Nanobody variants against a HypC/HybG/HupF family chaperone

The target was a HypC/HybG/HupF family hydrogenase formation chaperone from Desulfovibrionaceae. The site combined its N-terminal segment, several strand and loop residues, a helix and the C-terminal tail.

Target sequence: MCLAIPVRVTECLPDSKAKVRVGEGETYMEVSTLLLPENVHVGDYLIVHAGFALRVLEPREAEESLKLFRQIAEQDGLSVNF

Starting nanobody sequence: EVQLVESGGGLVQPGGSLRLSCAASGFTFSSSAMSWVRQAPGKGLEWIGLISDDGDTKFNPSLKSLVTISRDNSKNTLYLQMNSLRAEDTATYYCAKLDWLYIGGYLYPIMMQWGQGTTVTVSS

A model of the two together, with the target as the first chain:
């Protein structure tokens, strides 16, 4: 079982890369999609580790993960942006 | 290899208390933050709380009055104390190793190593 903040594909890039938005916030990054079995599409949610997308999330799975991470983000003293 | 094993679950009456344990191995427990998460039958995951390596705790506000998280680094063991249990606290309880991803100046939690869970049933 792996639970990480979902990232949402905002742009598909050349060379097995994608621009993604972290959670529902304003933080963007570039990730490699090289390890994924299929092409990604804009709007897909991914799990990312070490700069690589590991898995495409089902929409319900992404929604549940975002809900859980919002619960964590509501705690004072954690420096997180969702 | 990271291993986490929860124990202490079982049947408990409403109003009762229960302490769950999580035995950790395969990593430096004393340097790691740890988390408890639960899943009621047919429901999604619900975060309970976390404990940092130095013992600081944070809790889901909806559960804060009912739970306490502690750790014993000499035994590589994480604990969850639950009090005043209700039927809605019936769930599988998981411990998880909490890691952090630093992205764009922010920290994002990640839980990639989980135990198998221990089941708590609160019933008359």
């Amino acid at each position: 079982m792996c639970l990480a903040i979902p990232v949402r594909v905002t742009e598909c890039l050349p060379d097995s890369k994608a621009k993604v938005r972290v959670g529902e916030g304003e933080t963007y990054m570039e990730v490699s999609t090289l390890l994924l079995p299929e092409n990604v599409h804009v709007g897909d949610y991914l799990i990312v580790h070490a700069g690589f997308a590991l898995r495409v999330l089902e929409p319900r799975e992404a929604e549940e993960s975002l809900k859980l991470f919002r619960q964590i983000a509501e705690q004072d003293g954690l420096s997180v942006n969702f | 290899e990271v291993q986490l094993v929860e124990s202490g679950g079982g049947l408990v009456q409403p109003g009762g208390s229960l302490r769950l344990s999580c035995a950790a191995s395969g990593f430096t427990f004393s340097s790691s933050a740890m988390s408890w998460v639960r899943q009621a039958p047919g429901k999604g995951l619900e975060w309970i709380g976390l404990i940092s390596d130095d013992g600081d705790t944070k809790f889901n506000p909806s559960l804060k009055s009912l739970v306490t998280i502690s750790r014993d680094n000499s035994k590589n063991t994480l604990y969850l104390q639950m009090n005043s249990l209700r039927a809605e606290d019936t769930a599988t309880y998981y411990c998880a190793k909490l890691d952090w991803l630093y992205i764009g100046g922010y920290l994002y939690p990640i839980m990639m190593q989980w135990g198998q869970g221990t089941t708590v049933t609160v019933s008359s």

Every structure and outcome described here was computed, and none was measured. Residues are numbered sequentially along each chain, without an antibody numbering scheme. Each trial made one or more swaps in the parent sequence, meaning the best design up to that point, and was ranked against it.

Trial 1 swapped Y to R at position 106, in the binder's CDR3 loop, where the tyrosine lay against target N81. The variant ranked about the same and was not kept. The arginine only grazed target G25, T27, S79 and N81, and binder Y108 lost its hydrogen bond to the N81 backbone. New packing elsewhere, including binder W100 against target I72, may have compensated.

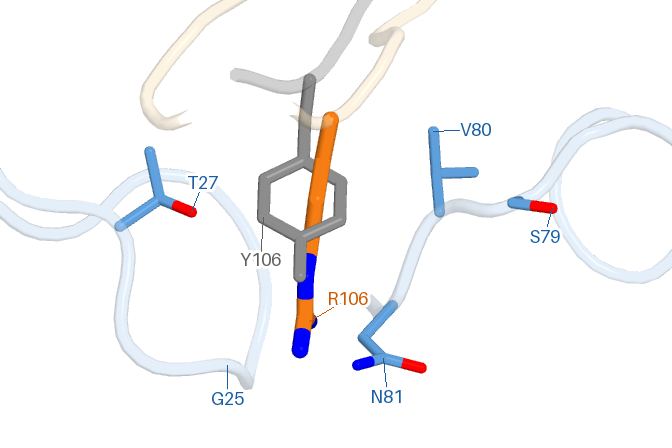
Y to R at position 106 with target G25, T27, S79 and N81, showing the old side chain in gray, the new one in orange and target residues in blue. Here and below, any dashes link polar atoms that lie close in one sampled model; the text goes by what most predictions agree on, which may be fewer bonds.

Trial 2 changed G to P at position 104, a CDR3 residue in faint contact with target T27. It ranked worse, and the binder could not be placed reliably. Proline restricts the backbone and may have excluded a loop shape that glycine allowed.

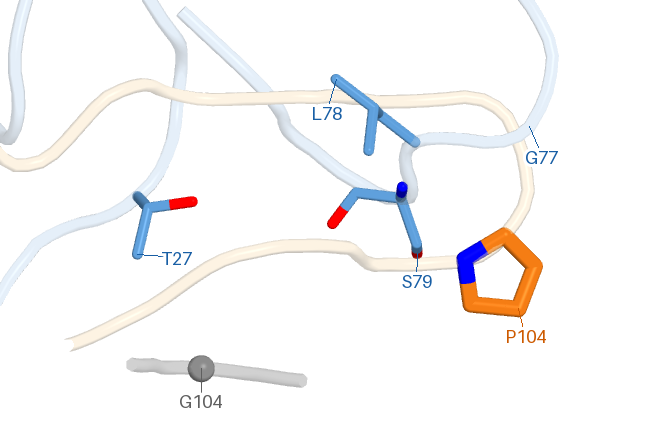
G to P at position 104, overlaid on the parent's pose near target T27, G77, L78 and S79.

In trial 3, the swap was P to L at position 109, where the CDR3 proline rested on F69 and I72 of the target helix. This ranked worse and left the binding geometry uncertain. Leucine is also nonpolar, so the proline's compact shape or rigidity probably mattered.

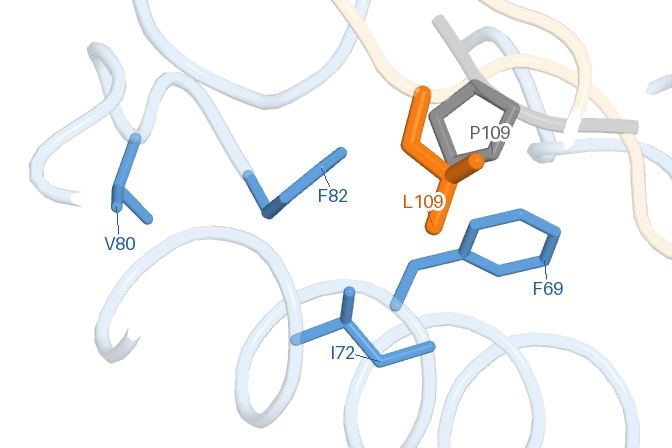
P to L at position 109 with target F69, I72, V80 and F82.

Trial 4 swapped I to L at position 103, which sat against target M29 from within CDR3. The ranking was essentially unchanged, and the parent sequence stayed. Leucine made only light contact with target V22, T27 and M29, a loosening perhaps offset by new packing from binder L98 and W100.

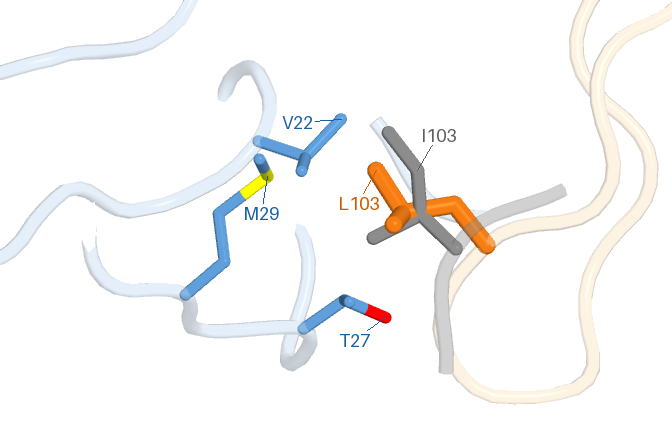
I to L at position 103 with target V22, T27 and M29.

Trial 5 changed L to T at position 107, a CDR3 residue with no consistent target contact. The variant ranked level with the parent sequence and was set aside. Threonine formed a main-chain hydrogen bond with the backbone of target S79, which apparently added little.

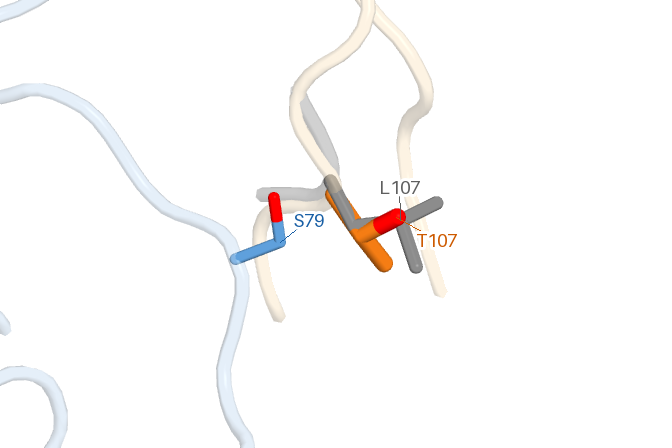
L to T at position 107 with target S79.

Trial 6 swapped P to G at position 109, removing the ring that met target F69 and I72. The design ranked worse, with no dependable model of the complex. Glycine offers neither a packing surface nor backbone restraint, and either loss could have contributed.

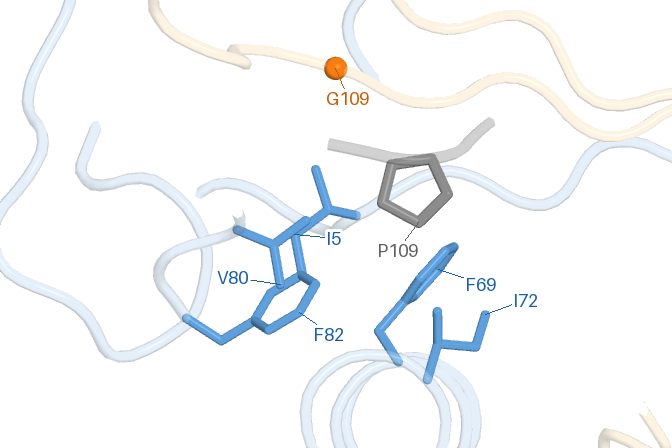
P to G at position 109, overlaid on the parent's pose near target I5, F69, I72 and F82.

Trial 7 combined I to W at position 103 with P to L at position 109. The isoleucine had touched target M29, and the proline target F69 and I72. The pair ranked worse, and its placement was unresolved. The proline swap had been unfavorable alone and might have sufficed, leaving the effect of tryptophan unknown.

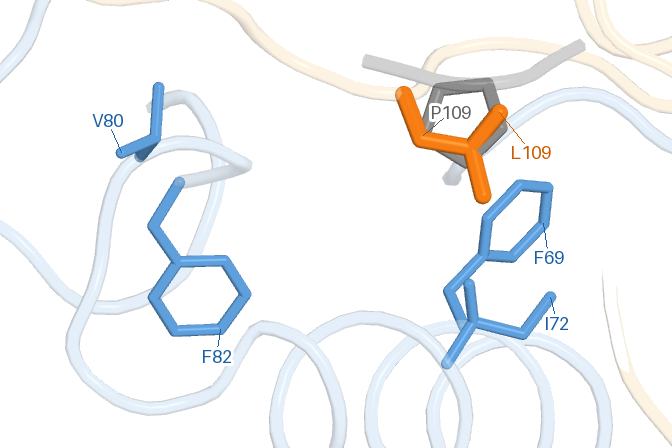
P to L at position 109 in the double variant, with target F69, I72, V80 and F82.

In trial 8, the swap was L to Q at position 107, where leucine had no regular partner on the target. The ranking held steady, and leucine was retained. Glutamine made the same backbone hydrogen bond with target S79 as threonine had, and together the two variants suggested that this side chain mattered little.

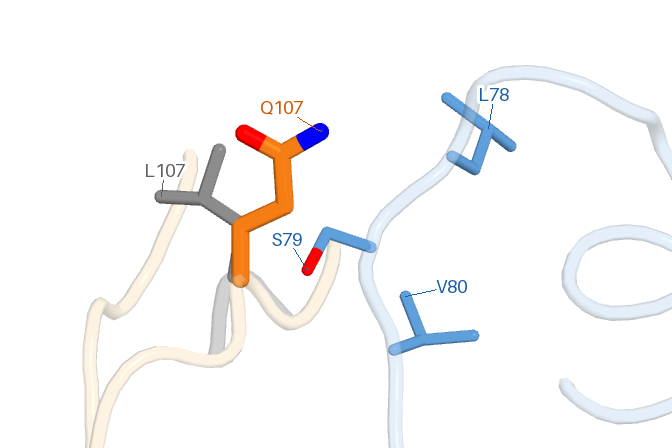
L to Q at position 107 with target L78, S79 and V80.

Trial 9 changed Y to V at position 106, replacing the ring beside target N81. It ranked worse and yielded no trustworthy arrangement of the two chains. Since arginine had been tolerated, the short, beta-branched valine may have lacked reach or suited the loop backbone poorly.

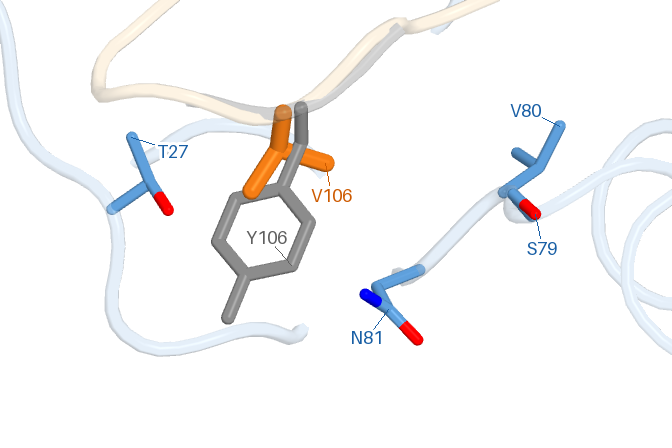
Y to V at position 106 with target T27, S79, V80 and N81.

Trial 10 paired I to D at position 103 with M to F at position 111, also in CDR3. The isoleucine had contacted target M29, while the methionine lay against target L3 and shared a backbone hydrogen bond with it. The combination ranked worse, and its contacts could not be assigned with confidence. A charge beside nonpolar M29 or a rigid ring near L3 could have been responsible, but the two were not separated.

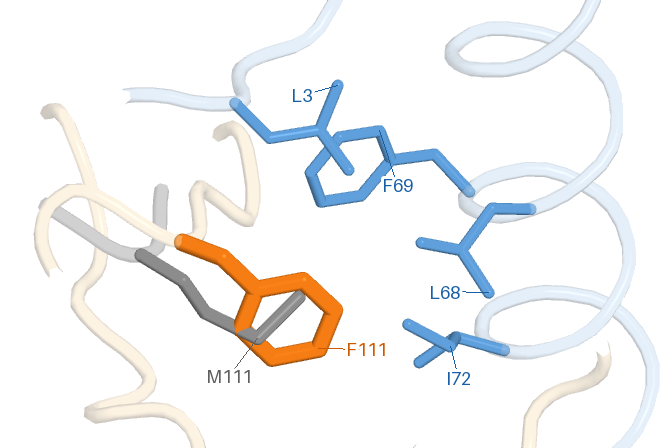
M to F at position 111 with target L3, L68, F69 and I72.

Trial 11 swapped L to Y at position 101, a CDR3 residue that made no lasting contact with the target. The variant ranked better and became the parent sequence. Tyrosine just brushed target I5, while binder P109 lost its packing against target I72. These contacts did not explain the gain.

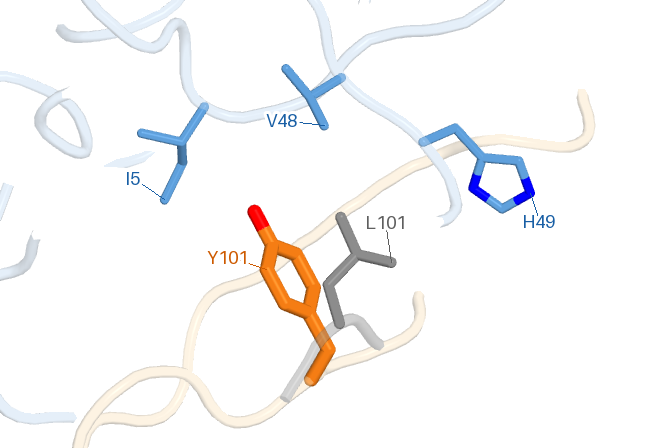
L to Y at position 101 with target I5, V48 and H49.

Trial 12 changed S to K at position 52, in CDR2, where serine had no stable contact with the target. This design ranked far better and was carried forward. Lysine formed a salt bridge with target D76, probably because it had both the length and the positive charge that serine lacked. Binder P109 also regained target I72, and binder Y106 added packing against target S79.

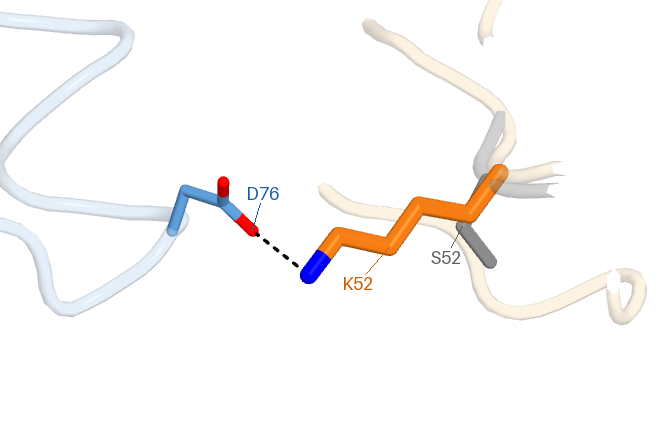
S to K at position 52 with target D76.

Trial 13 made two CDR3 swaps, I to L at position 103 and I to S at position 110. In the parent sequence, the first isoleucine touched target T27 and M29, and the second target A4. Together the swaps ranked better, and both were kept. The new residues had the same partners as the old, so the contacts offered no explanation. Leucine alone had been neutral in an earlier background, but neither swap was isolated in this one.

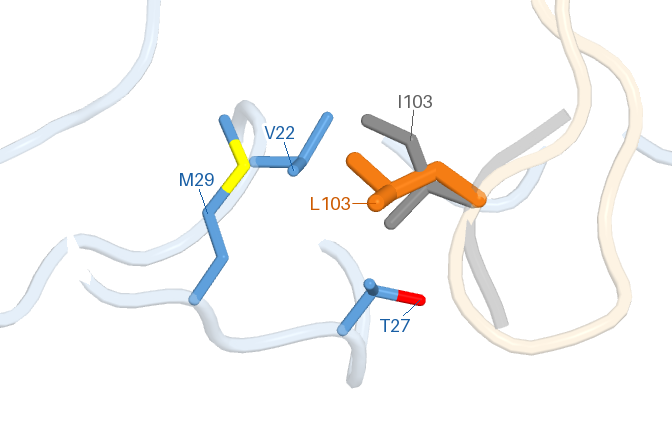
I to L at position 103 in the double variant, with target V22, T27 and M29.

In trial 14, the swap was M to I at position 111, where methionine now rested on target F69 and still bonded to the backbone of target L3. The variant ranked far worse. Isoleucine preserved both interactions, but binder L45, Y94 and L103 lost their packing against target L3, M1 and T27, respectively. Branching close to the backbone may have shifted the surrounding interface, despite new contacts from binder Y101.

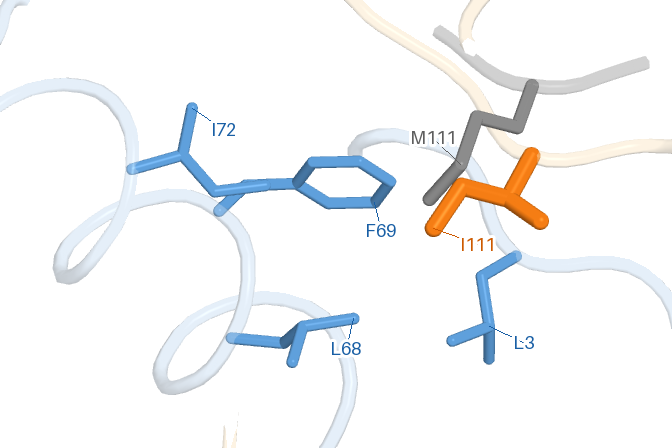
M to I at position 111 with target L3, L68, F69 and I72.

Trial 15 changed K to N at position 52, replacing the salt-bridge partner of target D76. The result ranked worse. The shorter, neutral asparagine scarcely reached D76, and new packing by binder W100 on target D76 and L78 apparently did not make up for the lost charge pair.

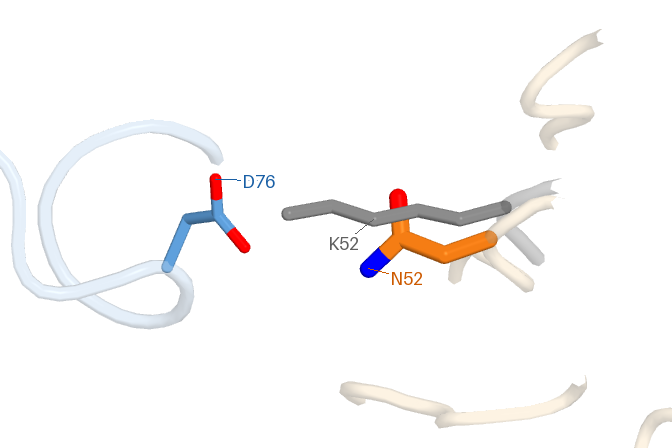
K to N at position 52 with target D76.

Trial 16 combined Y to S at position 106 with P to I at position 109. The tyrosine had lain against target S79 and N81, and the proline against target I5, F69 and I72. This pair ranked far worse. Serine kept only N81, isoleucine exchanged I5 for target V80, and the salt bridge from binder K52 to target D76 disappeared. A reshaped CDR3 may have displaced the binder, although neither swap could be blamed alone.

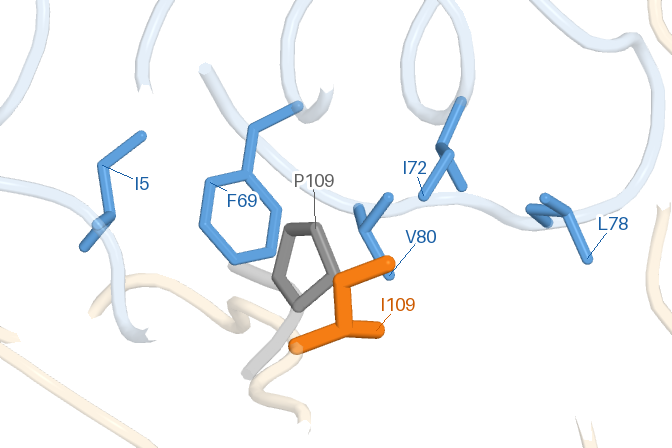
P to I at position 109 with target I5, F69, I72, L78 and V80.

Trial 17 swapped K to Q at position 58, a CDR2 residue lying against target Q75. It ranked worse than the parent sequence. Glutamine contacted and hydrogen-bonded to target D76, but binder Y106 lost its packing on target N81, and binder Y108 its bond to that residue's backbone. Those losses, or the reduced positive charge near D76, may have outweighed the new bond.

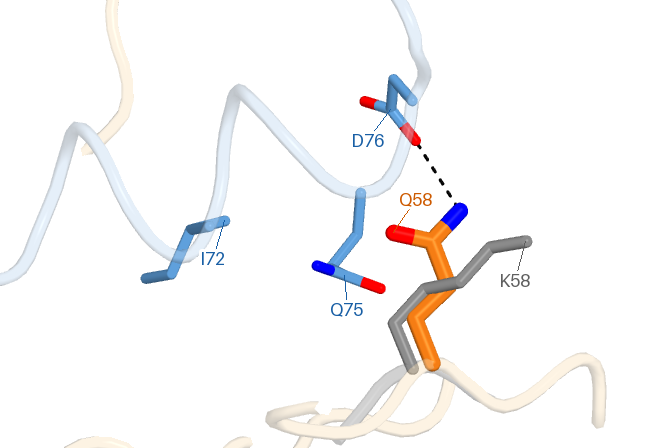
K to Q at position 58 with target I72, Q75 and D76.

The best design came from trial 13. It carried S to K at position 52, L to Y at position 101, I to L at position 103 and I to S at position 110. It ranked far better than the start, and its interface was predicted with confidence.

Final nanobody sequence: EVQLVESGGGLVQPGGSLRLSCAASGFTFSSSAMSWVRQAPGKGLEWIGLIKDDGDTKFNPSLKSLVTISRDNSKNTLYLQMNSLRAEDTATYYCAKLDWYYLGGYLYPSMMQWGQGTTVTVSS

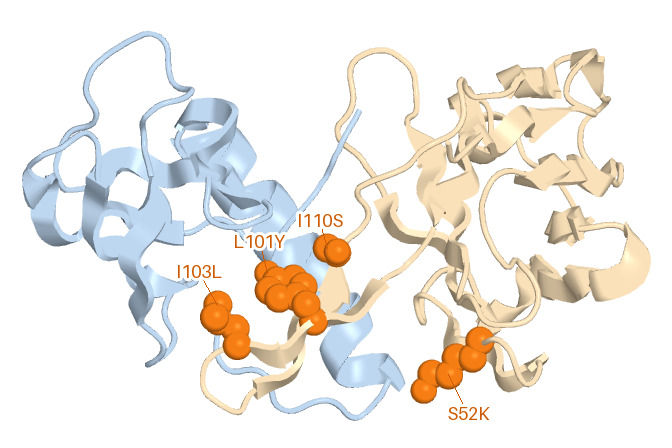
The final complex, with the target in pale blue, the binder in pale orange and side chains that differ from the start as orange spheres.

Overall, the predictions favored a largely nonpolar interface supported by a salt bridge. In the binder framework, W47 lay along target L68, Q71, I72 and Q75, while W114 covered target M1 and L3. In CDR3, Y108 met target I5, V22 and F82 and hydrogen-bonded to T27 and N81, and M112 met target C2 and H49. These binder positions were not varied, so their importance was inferred from contacts alone.

Among the binder positions tested, the predictions favored a long, positive side chain at 52 facing target D76, lysine at 58, tyrosine at 101, proline at 109 against the target helix and flexible methionine at 111. They also favored an aliphatic residue at 103, best as leucine together with serine at 110, and a long side chain at 106, whereas 107 tolerated polar replacements. The swaps they disfavored were proline at 104, valine at 106, isoleucine at 111, every tested replacement of P109, and a neutral amide in place of either CDR2 lysine.